A binder for this site on the carrier domain-containing protein from Pseudomonas has to cover a patch of nonpolar helix surface bordered by acidic side chains. Valine, leucine and methionine offer hydrophobic contact, while the nearby carboxylates, a serine and exposed backbone groups need either water or a polar partner. The structures here are computed, and every statement about binding is a prediction drawn from a modeled interface, with nothing measured.

Target sequence: MGGAVCDVERQIIEVLSVFFSGHYKIELDYRLVEDLHVDSLEVVEIVMVLNERLCIELTGEMVAKWETVRDICYWVVFCKEEG

Starting design, a 69-residue minibinder: NMKERVSSFVERKGPDWQRWLAPAIEPGEALAERRIRKAEAAPESPERRRRLRELRRKRRIYRELRAEQ

Predicted structure:
């Protein structure tokens, strides 16, 4: 349980680091809009990368609930466990 | 082509993703333009060139999506 979740968190941070190269270290508590300044196209691109890399299906309803990096991790784990 | 990939993704996933994206198109274009102007003011560098390519790509995508509304 802890190991699998930690691996998901690591992979998510790796994906985010590609999109936000100006942030050397991305933390789980970072807010997507306020701290990372994400825009809607970046969210779609991130979702496409995560769906492909982790073999999951994130929905717009799930993504609408994202506020922090930790929320991304939560919904990714949710998708993996439902699949 | 990234615009086609995004449009295809949103259309294939249905009204859920369309509802999420549609209200963000005009604000997203405006934000991209502001960020382009800021990046153009920075000293020339490989990072500046990469940043501008990405921002200009996003602006183009937003403009095309807006034209389809």
């Amino acid at each position: 349980m802890g190991g699998a979740v930690c691996d998901v968190e690591r992979q998510i941070i790796e994906v985010l680091s590609v999109f936000f190269s100006g942030h050397y270290k991305i933390e789980l508590d970072y807010r997507l809009v306020e701290d990372l300044h994400v825009d809607s196209l970046e969210v779609v691109e991130i979702v496409m990368v995560l769906n492909e890399r982790l073999c999951i299906e994130l929905t717009g309803e799930m993504v609408a609930k994202w506020e922090t990096v930790r929320d991304i991790c939560y919904w990714v784990v949710f998708c993996k466990e439902e699949g | 082509n990234m615009k086609e990939r995004v449009s295809s993704f949103v259309e294939r996933k249905g009204p859920d993703w369309q509802r999420w994206l549609a209200p963000a198109i005009e604000p997203g274009e405006a934000l991209a333009e502001r960020r382009i102007r800021k990046a153009e003011a920075a000293p020339e560098s490989p990072e500046r060139r990469r940043r501008l390519r990405e921002l200009r790509r996003k602006r183009r995508i937003y403009r095309e999506l807006r034209a389809e509304q």

At the start, binder helix 1 lays M2, V6 and F9 along target L41, V44, E45 and M48, and its K13 forms a salt bridge with target E57. Helix 2 sets W17 and W20 against the surface around target V43, V47 and V63, while its D16 hydrogen-bonds to the target backbone at G60 and E61. Helix 3 gathers K58, I61 and Y62 around target L41. Each trial makes one mutation in the template, the best design so far, and is judged against it.

Trial 1, I61W, is predicted to be deleterious. Binder I61 rests against target L41, and with tryptophan in its place the complex cannot be modeled with confidence. The indole may be too bulky for this spot, although there is no reliable structure to show a clash. The starting design remains the template.

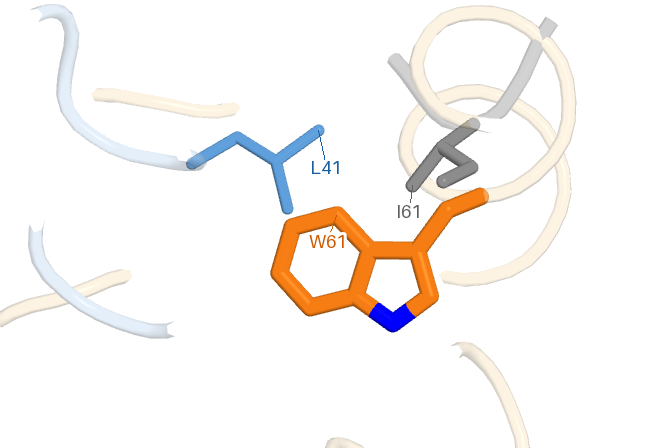
I61W beside target L41, with the old side chain in gray, the new one in orange and target residues in blue. The close-ups each come from a single predicted structure, whose polar contacts are dashed; the text goes by what most predictions agree on, which may be fewer bonds.

Trial 2, K58P, ranks about level with the template and is not kept. The lysine in helix 3 touches target L41 and forms salt bridges with target D39 and E42, whereas proline only grazes L41. Since even a residue that tends to disturb helices can stand in, these salt bridges probably contribute little, as is common for ion pairs exposed to water.

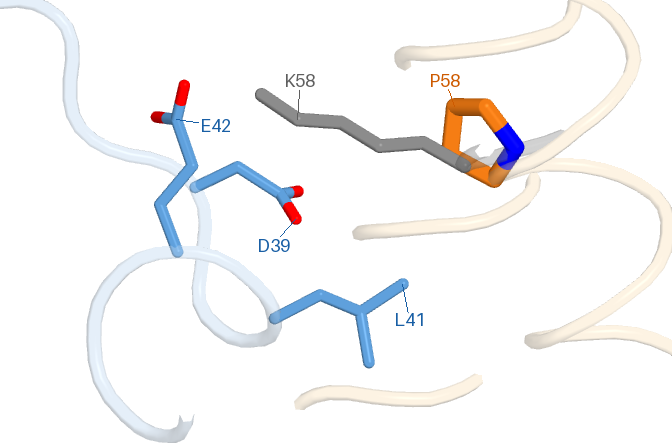
K58P with target D39, L41 and E42.

In trial 3, W20L ranks lower. The tryptophan in helix 2 spans target S40, V43 and V44 on one helix and V63 and A64 on another. The leucine variant has no dependable placement on the target. Leucine is hydrophobic too, but it likely lacks the breadth to cover both helices, and the template keeps W20.

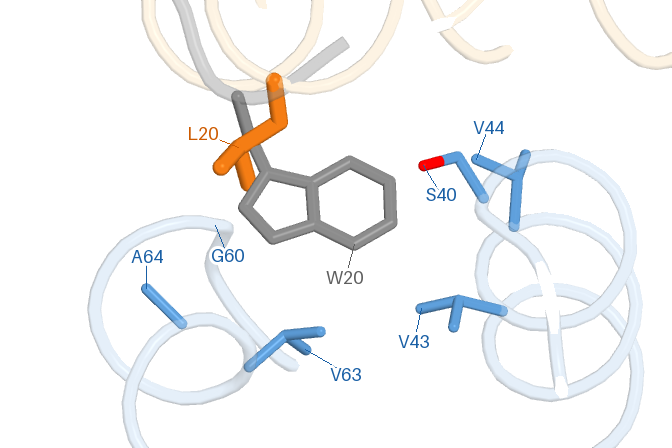
W20L with target S40, V43, V44, G60, V63 and A64.

Trial 4 makes W17Y, which is predicted to be deleterious. Binder W17 lies against target V47, T59, G60 and V63, where the absence of a side chain on glycine lets a flat ring approach the backbone. With tyrosine, the binding arrangement becomes uncertain. Aromatic character alone seems insufficient, perhaps because the smaller ring covers less of this surface, so the tryptophan stays.

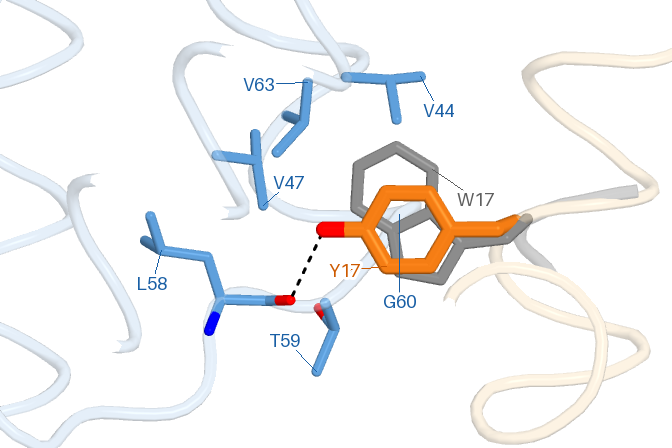
W17Y with target V44, V47, L58, T59, G60 and V63.

With G28D, trial 5 ranks far higher. The glycine in helix 2 has no lasting contact with the target, but aspartate hydrogen-bonds to both the backbone and the side chain of target S40. Binder Y62 also gains a hydrogen bond to that serine. Target S40 begins a helix, where backbone NH groups lack their usual partners and the helix dipole favors a negative charge. The carboxylate plausibly caps this helix end, which would explain how an acid can suit an already acidic site. G28D enters the template.

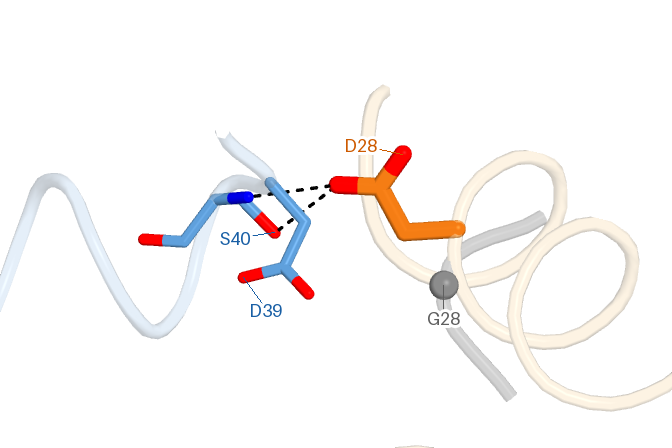
G28D with target D39 and S40.

Trial 6, P27E, is predicted to be beneficial and is carried forward. Neither residue at this helix 2 position holds a contact with the target, yet the interface shifts. Binder R5 gains a salt bridge with target E45, and binder W20 reaches target G60. Meanwhile binder K58 loses its hold on target D39 and L41, and binder D28 comes close to the like charge of target D39. Removing a proline may let helix 2 settle into a better shape, but the trial cannot separate that from the effect of adding glutamate.

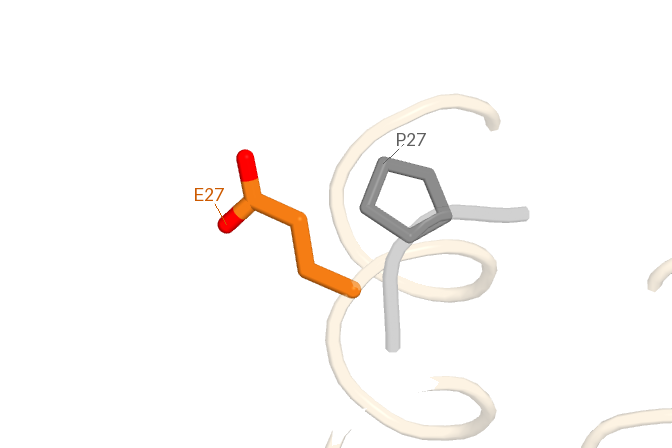
P27E, with the old binder laid onto the new pose and no target residue near enough to draw.

In trial 7, D28S ranks far lower. Serine removes the charge opposition with target D39, hydrogen-bonds to it, and also bonds to the target backbone at S40 and L41. However, the bond to the S40 side chain disappears, and the binder sits differently. Binder E27 picks up target S40 and binder I25 meets target L41, while binder V6 leaves target L41 and V44 and binder D16 loses the backbone of target E61. The aspartate may therefore hold the whole binder in register in a way that a neutral hydroxyl cannot. D28 is retained.

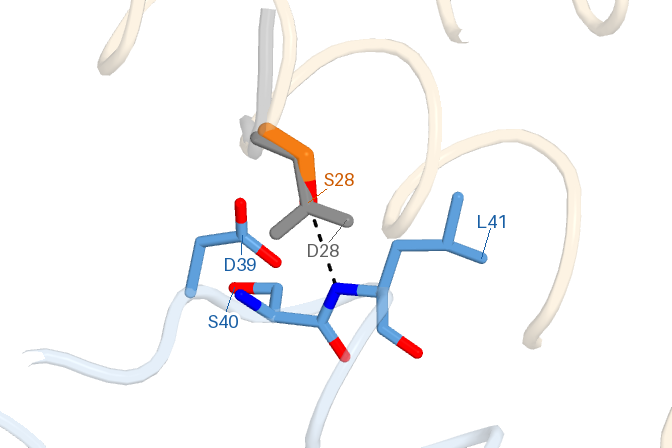
D28S with target D39, S40 and L41, the old binder laid onto the new pose.

Y62K, in trial 8, is predicted to be deleterious and is dropped. In the current template, this helix 3 tyrosine leans on target D39 and hydrogen-bonds to it. Lysine makes a salt bridge there instead and touches target L41, and binder K58 regains its own bridge to target D39. Binder R35 also bonds to the backbone of target V33, but binder L65 comes away from target L41. The added charge pairs apparently do not repay the loss of the ring and the neighboring nonpolar contact.

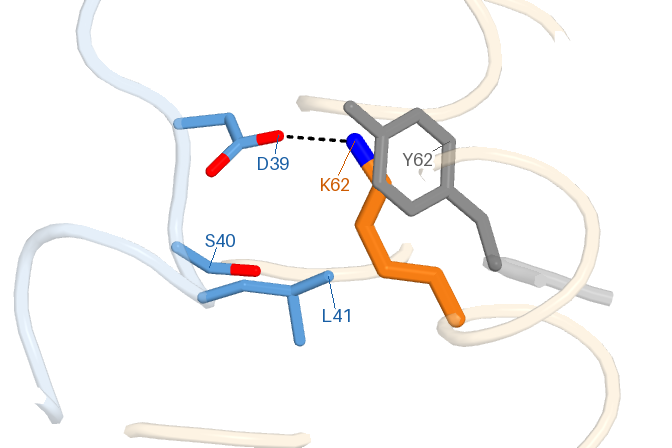
Y62K with target D39, S40 and L41.

Trial 9, I61A, ranks lower. By now binder I61 only brushes target L41, and alanine does the same, so the contacts do not explain the result. Isoleucine stays, and since both a larger and a smaller replacement fare worse, its intermediate size may suit the packing around helix 3.

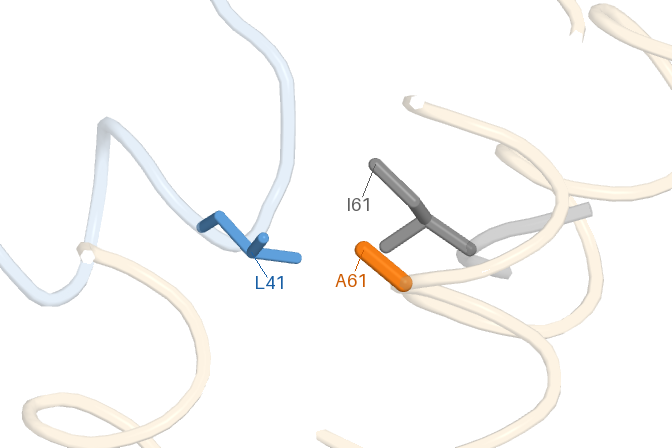
I61A beside target L41.

The mutation in trial 10, F9I, is predicted to be strongly deleterious. The phenylalanine in helix 1 covers target V44 and M48, and without it no trustworthy model of the complex emerges. An aromatic face pairs well with methionine, and the shorter, β-branched isoleucine probably cannot reach across the same patch. The template keeps F9.

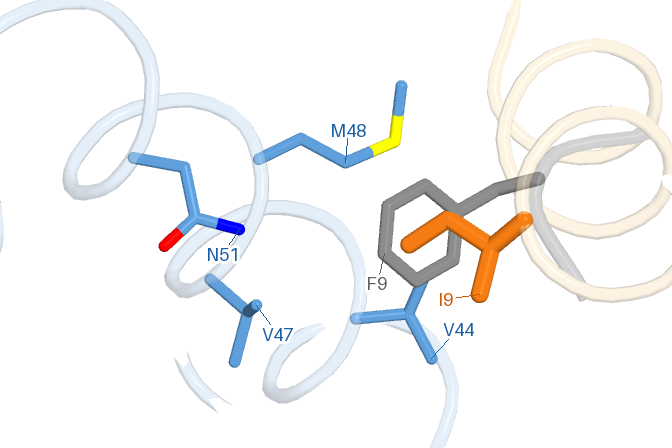
F9I with target V44, V47, M48 and N51.

Trial 11 makes D28N, and the design ranks far lower. Asparagine nearly matches aspartate in shape and would avoid repulsion from target D39, yet the variant cannot be placed reliably. The amide gives up the negative charge and turns one accepting oxygen into a donor group. Taken with D28S, this suggests that the bonds to target S40 depend on a carboxylate, and the aspartate remains.

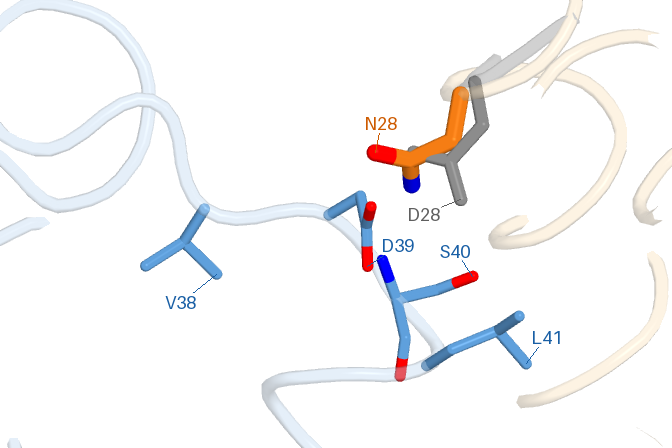
D28N with target V38, D39, S40 and L41.

L31Y is predicted to be neutral in trial 12. Neither leucine nor tyrosine at this helix 2 position engages the target consistently. The larger ring appears to have room but no partner, and the template is unchanged.

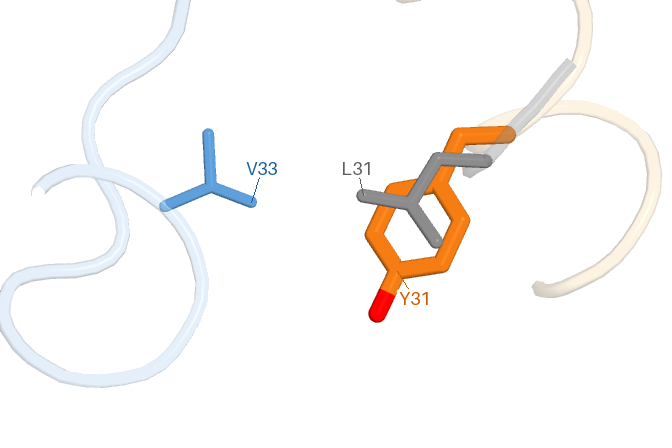
L31Y with target V33.

In trial 13, E29L ranks higher and joins the template. This helix 2 position makes no persistent contact with the target before or after, but the close approach of binder D28 to the negative charge of target D39 disappears. Removing one of three consecutive acidic residues may ease repulsion, both within the helix and toward the target, and leucine also favors helical structure. Any such benefit would be indirect.

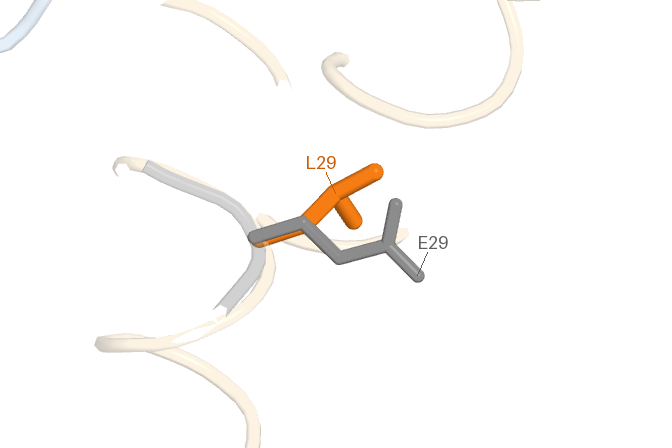
E29L, with no target residue near enough to draw.

Trial 14, R5Q, leaves the ranking about where it is. The arginine in helix 1 forms a salt bridge with target E45, while glutamine only skims target E45 and M48. The bridge seems dispensable, which also makes it an unlikely explanation for the gain from P27E, where it first appears. The mutation is not adopted.

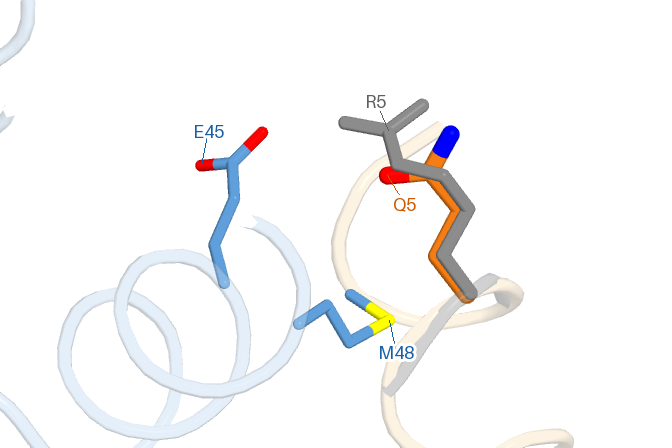
R5Q with target E45 and M48.

For trial 15, W17L, the prediction is strongly deleterious. Binder W17 still sits against target V47, T59, G60 and V63, and the leucine variant finds no convincing bound arrangement. With both an aromatic and an aliphatic substitute ranking lower, the likely requirement is the large, flat surface of the indole. W17 stays in place.

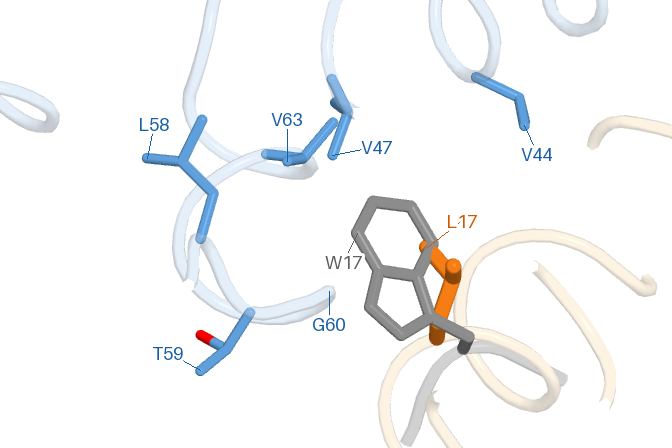
W17L with target V44, V47, L58, T59, G60 and V63.

Trial 16, E44P, is predicted to be neutral and is not carried forward. Binder position 44 lies in a loop and has no regular contact with the target as either residue. Loops often accommodate proline, and any stiffening here seems to matter little to the interface.

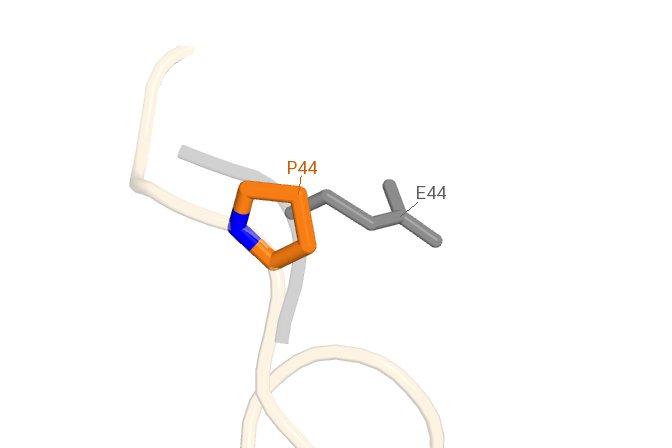
E44P in a binder loop, with no target residue near enough to draw.

The best design overall is the template from trial 13, which carries P27E, G28D and E29L. It ranks far higher than the starting design, and its interface is modeled with confidence.

Final sequence: NMKERVSSFVERKGPDWQRWLAPAIEEDLALAERRIRKAEAAPESPERRRRLRELRRKRRIYRELRAEQ

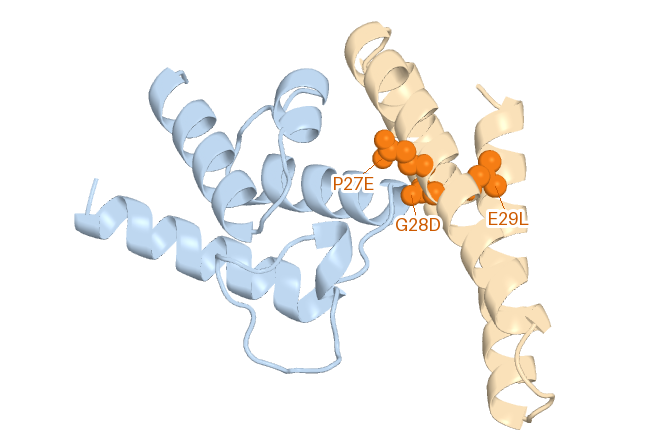
The whole final complex, with the target in pale blue, the binder in pale orange and the side chains changed by P27E, G28D and E29L as orange spheres.

The predictions favor a binder that covers this target's nonpolar surface with large aromatic side chains. These are F9 over target V44 and M48, W17 against target V47, T59, G60 and V63, and W20 spanning the target helices that carry V43 and V63. Beside them, they favor an aspartate at binder position 28, bonded to the backbone and hydroxyl of target S40. In helix 3, they prefer a tyrosine at 62, next to target D39 and L41, and a medium-sized isoleucine at 61. Glutamate at binder position 27 and leucine at 29 appear to help indirectly. Binder K13 and D16 keep their polar contacts in the final design, but their contribution is untested.

The changes to avoid, by the same predictions, are shrinking the aromatic side chains, replacing the carboxylate at binder position 28 with a neutral polar group, and making position 61 much larger or smaller. Salt bridges to the acidic border appear to offer little: those from binder R5 and K58 can each be lost with little predicted cost, and trading binder Y62 for one ranks lower. What the models favor most is broad aromatic coverage of the hydrophobic patch together with a well-placed carboxylate at target S40.